# Side-chain replacements in a minibinder against a Streptomyces primase/polymerase domain protein

The target is a Streptomyces DNA primase/polymerase bifunctional N-terminal domain-containing protein, possibly represented here by a single domain: MLPAAQLASRPLNVKVGADFDIVVLPEEQARKAVDALAHCRPHPIGAAMARRSEWVLFLPPGSGLGAQWPTPARHFDSGTLQVPPLLTVCEEPRWVRLGNTVHGGRAYTAPLVLHPLLPLLG

The starting design is an 80-residue minibinder: MELINKVKFIAYDDKGNVTHILRVFYPDDEEIKKAFEKVKNSKDGYYEKFQKFLKVYLKFIKKYGKDSPIYVEFEEIENQ

Backbone model:
């Protein structure tokens, strides 16, 4: 699903909860999470897009972990998400992380790493 | 030659399937060893034990910055 939207010529609306869930969190918290995990290989945080002052992280479907995520992070398993193209210039929304390409692995963020980390980022 | 210690954490989903294997490599430093061994030996479930690991990890990342001697391998297990 994400690769098809990334190869499109314009932003596409993609259903949340089918092929992926999302976590939306403020940009500064997302950047702290990325920096905090810098010594982890591969990096547990995968693909991310930015819109306004927030990042959207992509998780495996059904990754709610009991539906309670530490504020200000918010988890969604339904709805639609406008996903920007990869190859065409688009400033809003835009891709800020493309995931780990070294091994052709998934673009998803590890929820069992991210969830316990967020309360520690102060 | 430097000895590298290793601690392994295994995460399970609520169906009992392995979801992650975490391998933490750290130097032969008593403060670092003692901190990680305390976490390893706790009788907590994955979430609490891993959060305690993250607290220790973040403490040493903050102390050493980008030159931290602690290194982590994450392996995510696909069950599909």
């Amino acid at each position: 699903m994400l690769p098809a939207a990334q190869l499109a010529s314009r932003p596409l609306n993609v259903k949340v909860g089918a092929d992926f869930d999302i976590v939306v969190l403020p940009e500064e918290q997302a950047r702290k999470a990325v920096d905090a995990l810098a010594h982890c290989r591969p990096h547990p945080i995968g693909a991310a897009m930015a819109r306004r002052s927030e990042w959207v992280l992509f998780l495996p479907p059904g990754s709610g972990l009991g539906a309670q995520w530490p504020t200000p992070a918010r988890h969604f398993d339904s709805g639609t998400l406008q996903v920007p193209p990869l190859l065409t210039v688009c400033e809003e929304p835009r891709w800020v992380r493309l995931g780990n390409t070294v091994h052709g692995g998934r673009a998803y963020t590890a929820p069992l790493v991210l969830h316990p980390l967020l309360p520690l980022l102060g | 030659m430097e000895l590298i210690n290793k601690v392994k954490f295994i995460a399970y989903d609520d169906k009992g399937n392995v979801t992650h294997i975490l391998r933490v490599f750290y130097p032969d430093d008593e403060e670092i060893k003692k901190a990680f061994e305390k976490v390893k030996n706790s009788k907590d479930g994955y979430y609490e034990k891993f959060q305690k690991f993250l607290k220790v990890y973040l403490k040493f990342i903050k102390k050493y910055g980008k030159d931290s001697p602690i290194y982590v391998e994450f392996e995510e297990i696909e069950n599909q």

The site combines a largely nonpolar helical surface, running from target L112 to L120, with target A36, the loop from H39 to P44, and nearby R106 and A110. The binder lays helix 2 across the helical surface and pairs strand 3 with the loop through backbone hydrogen bonds.

All structures and binding effects described here are computed, not measured. Each candidate carries replacements in the binder and is compared with the baseline, the best design up to that point.

## 1. Y57R

Y57R is predicted to diminish binding. In helix 2, Y57 lies against target H39 and hydrogen bonds to the backbone of target A36 and H39. Arginine keeps only the A36 bond, and binder I61 also loses its contact with H39. A flat ring probably suits this histidine better than a flexible, charged chain.

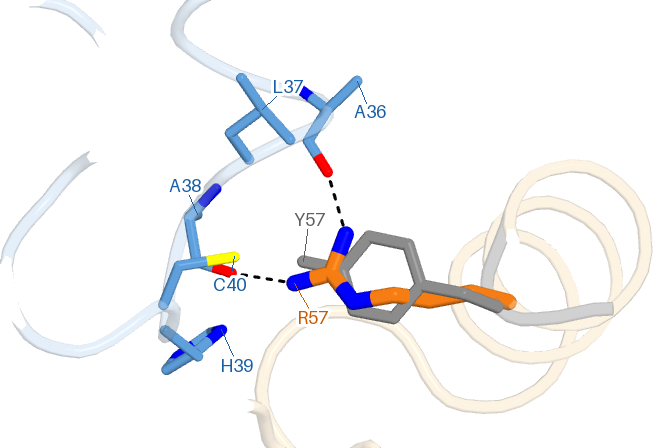
Y57R beside target A36 and H39, with the old side chain in gray, the new one in orange and target residues in blue. In every panel, a dashed line is a polar contact in that particular model; a bond that most other predictions lack is treated as absent in the text.

## 2. Y57V+L58I+Y71E+V72T

Y57V+L58I+Y71E+V72T ranks far lower, and the complex cannot be modelled with confidence. The original residues meet target A36, H39, C40, R41 and L120, so both helix 2 and strand 3 are disturbed. Losing the ring at 57 may contribute, but no single replacement can be blamed.

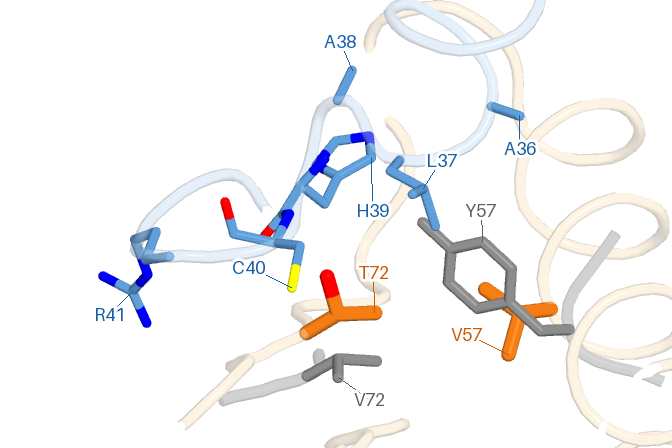
V72T and Y57V near target A36, H39, C40 and R41.

## 3. Q51E

With Q51E, computed binding goes down sharply and no reliable arrangement emerges. Q51 of helix 2 rests on target P116 and L120 and hydrogen bonds to the P116 backbone. Glutamate has nearly the same shape, but cannot donate that bond, and its charge is probably costly beside a carbonyl and nonpolar side chains.

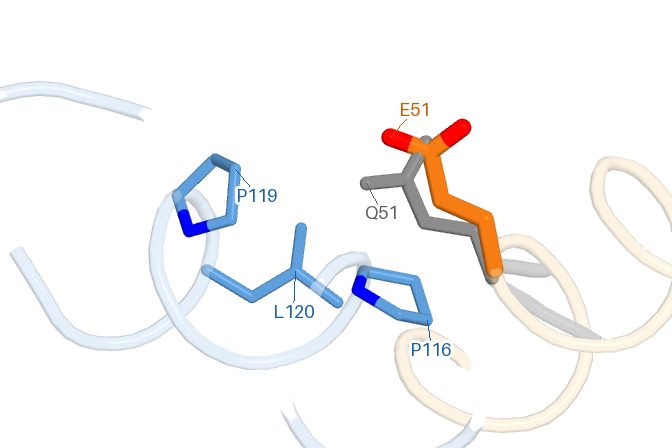
Q51E with target P116, P119 and L120.

## 4. F50L

F50L scores about level with the baseline, which is retained. F50 in helix 2 covers target V113 and P116, whereas leucine reaches only P116. An aromatic ring thus appears dispensable here.

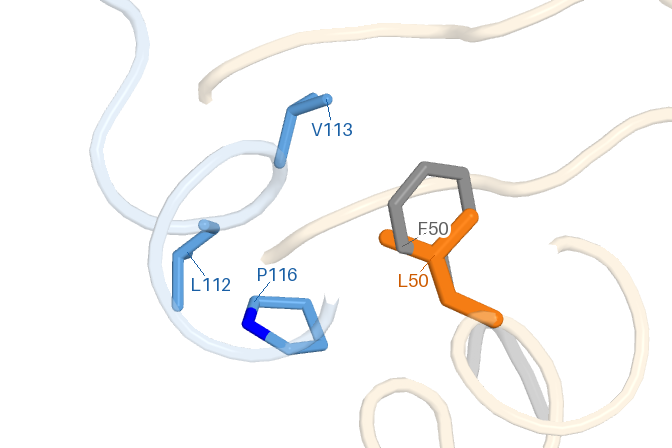
F50L facing target V113 and P116.

## 5. V72Y

The modelled interaction gets weaker with V72Y. The strand 3 backbone still bonds to target H39 and R41, and tyrosine adds contact with H39 to valine's contact with C40. Meanwhile, binder Y57 exchanges its bond to the H39 backbone for one to the side chain. The larger residue may crowd an already occupied corner.

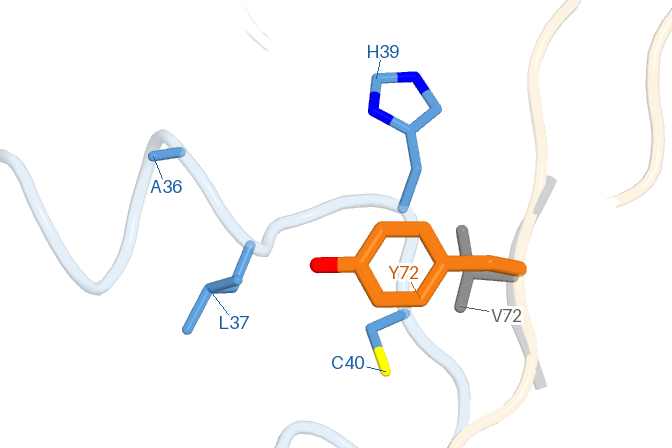
V72Y near target H39 and C40.

## 6. Y47I

Y47I scores far below the baseline and leaves the binder's placement uncertain. From helix 2, Y47 hydrogen bonds to target H115 and lies against both H115 and P116. Isoleucine offers neither a hydroxyl nor a broad ring, and either loss could matter.

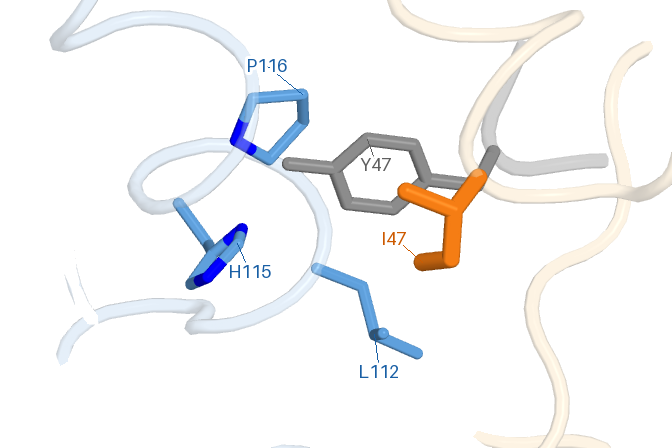
Y47I alongside target H115 and P116.

## 7. E78D

E78D leaves computed binding essentially unchanged and is not kept. This loop glutamate only grazes target R106, and the shorter aspartate has no persistent contact, so little seems to be at stake.

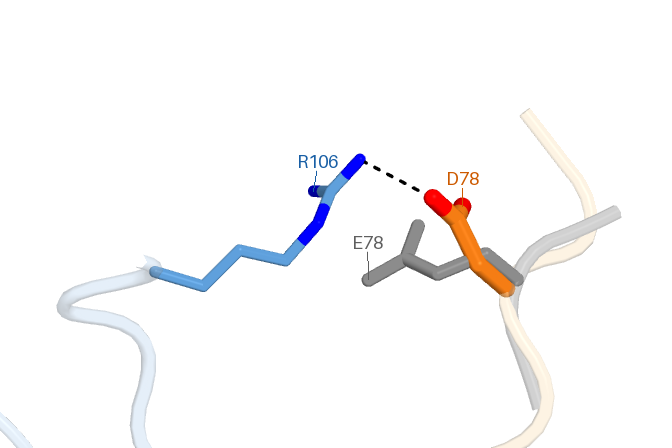
E78D and target R106.

## 8. H20F+Q51Y+L54I+Y71W

H20F+Q51Y+L54I+Y71W ranks about the same as the baseline, which stays. On strand 2, F20 adds target V113 to the histidine's contacts with A110 and L112. Y51 still covers target P116 and L120 without the backbone bond, I54 preserves leucine's contacts, and W71 only brushes target H39 and R41.

Elsewhere, binder F50 loses its contacts, L58 shifts from target A36 to L117, and F74 gains target H43. Gains and losses may cancel, but the bond from position 51 is evidently not essential in this combination.

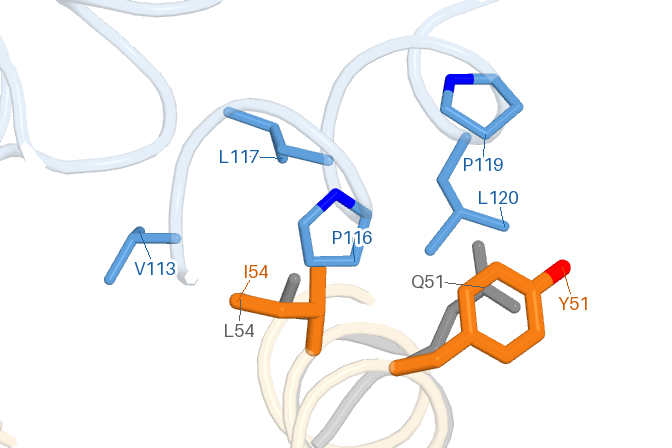
L54I and Q51Y against target P116, L117 and L120.

## 9. F50Y+L54A+G65D+Y71R

F50Y+L54A+G65D+Y71R makes little predicted difference and is set aside. Y50 keeps the ring contacts and adds a hydrogen bond to the target V113 backbone. A54 gives up most of leucine's packing on target P116, L117 and L120. The loop residue D65 loses glycine's faint contact with target H39, R71 no longer rests on target R41, and binder Y57 loses its H39 backbone bond. The separate effects cannot be resolved.

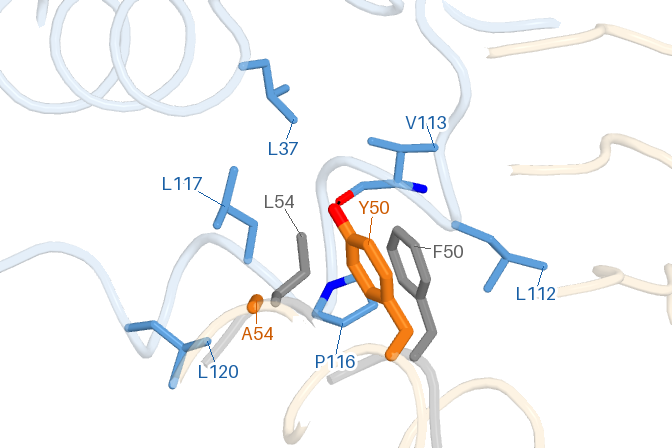
F50Y and L54A near target V113, P116, L117 and L120.

## 10. K8E+K52F+I61L+Y71T

K8E+K52F+I61L+Y71T is predicted to boost binding and becomes the baseline. Positions 8, in strand 1, and 52, in helix 2, have no lasting target contact before or after. L61 rests on target A36 where isoleucine met H39, and T71 merely skims H39 where tyrosine lay against R41.

Leucine generally suits a helix and threonine a strand, while removing lysines could ease the approach to the target's arginines. These explanations remain inferences, since no replacement is tested alone.

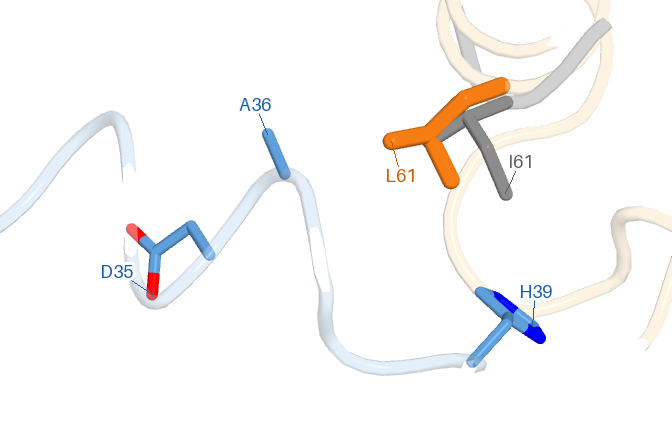
I61L beside target D35, A36 and H39.

## 11. T19I

Computed binding goes up with T19I, which is carried forward. Threonine on strand 2 has no regular target contact, while isoleucine lightly touches target L112. It may extend the nonpolar edge of the interface while retaining the β-branching that strands favor, although so faint a contact is only a partial explanation.

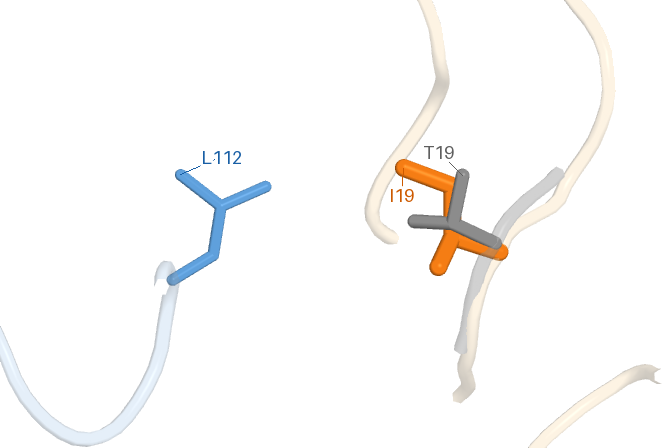
T19I near target L112.

## 12. E78K

E78K scores on a par with the baseline and is not adopted. Neither side chain maintains contact with the target. Together with E78D, this suggests that length and charge matter little at this loop position.

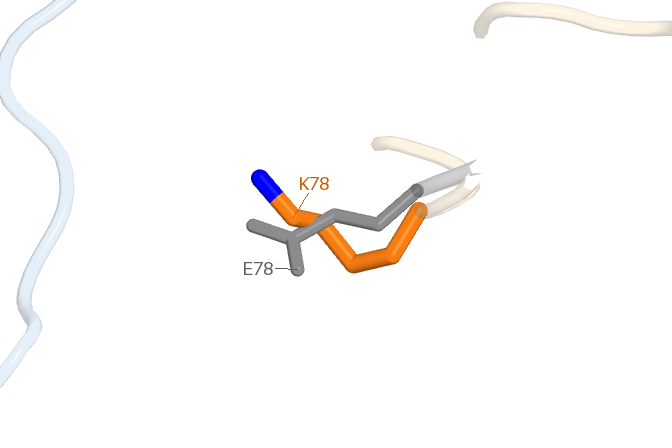
E78K, with no target residue close enough to be drawn.

## 13. F50I

F50I ranks much lower. Isoleucine retains target P116 but loses V113, and added contacts from binder H20, Y47 and L61 do not compensate. Leucine also loses V113, without penalty on the earlier baseline, so that loss is an insufficient explanation. Isoleucine's β-branch may fit poorly in helix 2.

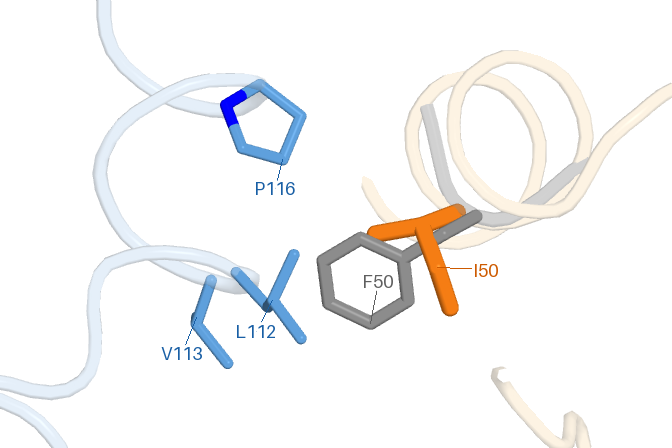
F50I opposite target V113 and P116.

## 14. H20L

The modelled interaction gets much weaker with H20L. In this baseline, H20 lightly touches target A110, L112 and V113. Leucine settles on L112 alone, against which binder I19 and Y46 also pack, with Y46 bonding to its backbone. These contacts do not explain the drop. A flat side chain may be preferred, consistent with the tolerance of F20 in candidate 8.

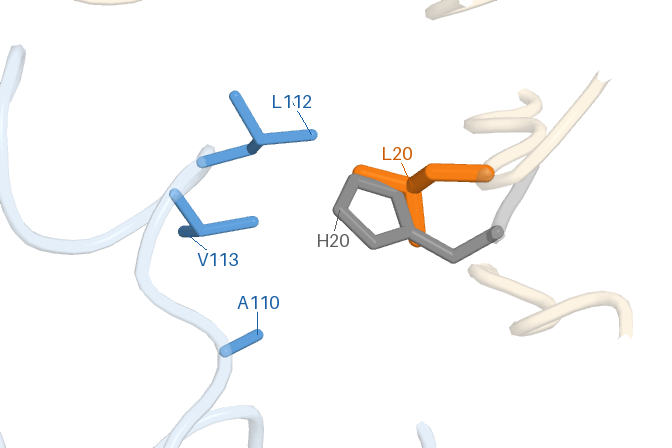
H20L with target A110, L112 and V113.

## 15. D44L

D44L is predicted to diminish binding greatly. Neither residue at this loop position holds a target contact, and binder L22 and Y46 actually gain contacts with target V113 and L112, respectively. The cause may lie within the binder, since aspartate often stabilizes turns and helix starts in ways that leucine cannot.

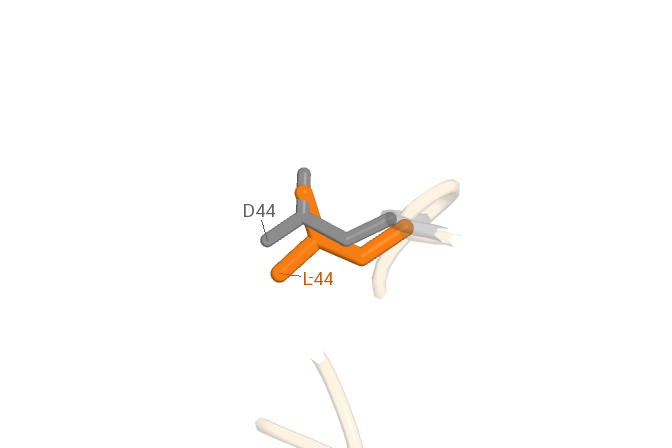
D44L, with no target residue near enough to show.

## 16. A11W+F50V+Q51I+F74W

A11W+F50V+Q51I+F74W scores far below the baseline. W11 loses alanine's marginal contact with target L112. V50 and I51 meet only target P116, giving up V113, L120 and the P116 backbone bond.

On strand 3, F74 nestles among target C40, P42, P44, R106 and A110. Tryptophan keeps the backbone bond to target R41 but packs against V113 instead. Either a poor fit here or the β-branched residues in helix 2 could contribute.

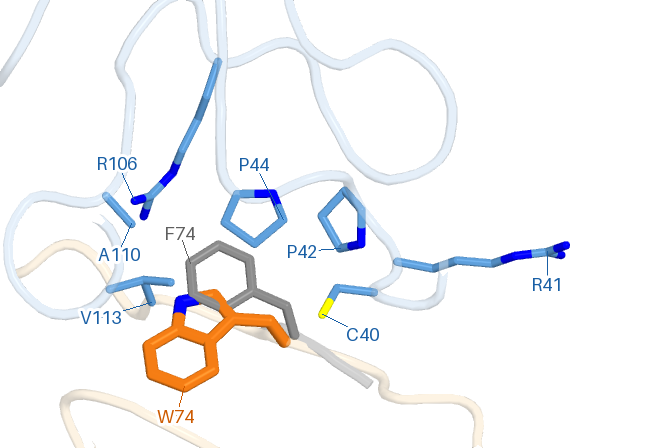
F74W among target C40, P42, P44, R106, A110 and V113.

## 17. L54F

Computed binding falls steeply with L54F. Leucine in helix 2 covers target P116, L117 and L120, while phenylalanine leaves L120 and reaches toward L37 and V113. Binder F50 loses target V113, and binder F74 moves off P42 and P44 onto V113. Since isoleucine and alanine are tolerated in combinations, the likely problem is excess bulk displacing neighbors.

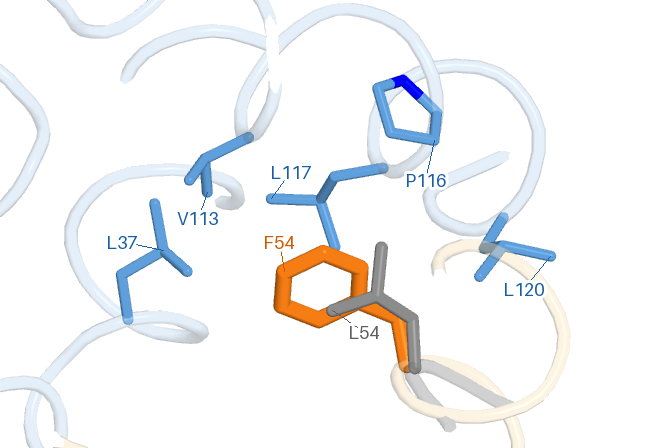
L54F surrounded by target L37, V113, P116, L117 and L120.

## 18. F50Y

F50Y alone leaves the modelled interaction about as strong, and the baseline stands. Tyrosine again keeps the ring contacts and bonds to the target V113 backbone. Binder Y46 gains contact with target L112, while binder F74 trades target P42 and R106 for V113. That shift, or the cost of stripping water from the hydroxyl, may offset the new bond.

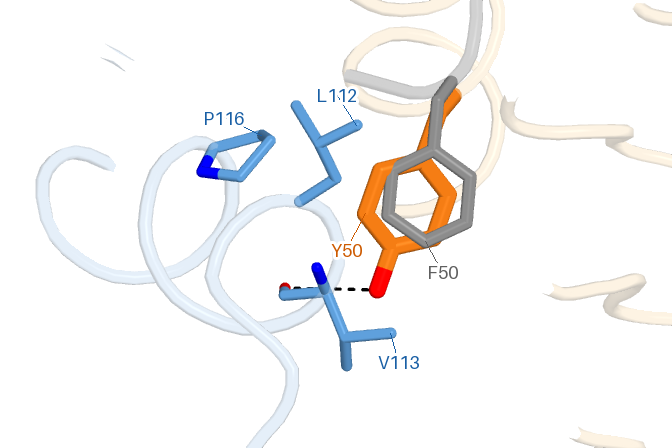
F50Y beside target L112, V113 and P116.

## The final design

The best design is candidate 11, which carries K8E+T19I+K52F+I61L+Y71T. It ranks far higher than the starting design, and its interface is predicted with confidence.

Its sequence is: MELINKVEFIAYDDKGNVIHILRVFYPDDEEIKKAFEKVKNSKDGYYEKFQFFLKVYLKFLKKYGKDSPITVEFEEIENQ

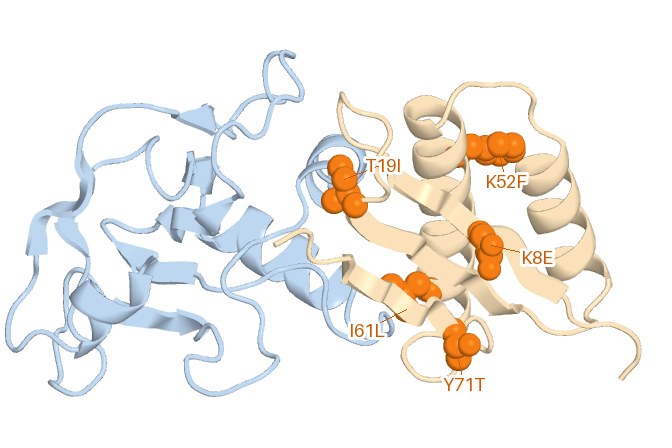
The whole final complex, with the target in pale blue, the binder in pale orange and the side chains that differ from the start as orange spheres.

## What this target wants from a binder

The predictions favor a helix that covers the target's nonpolar patch around P116. Binder position 47 is best left as tyrosine, bonded to target H115. Position 50 accepts phenylalanine, tyrosine or leucine, while 51 favors an uncharged residue such as glutamine that reaches target P116 and L120. Leucine fits at 54, with K55 and L58 also covering target L120. At target A36, tyrosine is preferred to arginine at 57, and L61 supplies packing.

Along the target loop, the predictions favor backbone pairing with R41, a compact valine at binder position 72, and a phenylalanine at 74 that sits among target C40, P42, P44, R106 and A110. Binder E76 forms a salt bridge to target R106, although it is never varied. At the margins, isoleucine at 19, a flat ring at 20 and aspartate at 44 are favored, while 78 appears indifferent.

The replacements to avoid, by these predictions, are a negative charge at 51, isoleucine at 47 or 50, aromatic bulk at 54 or 72, and leucine at 20 or 44. Added contacts are a poor guide when they displace neighbors or may compromise the binder's own fold.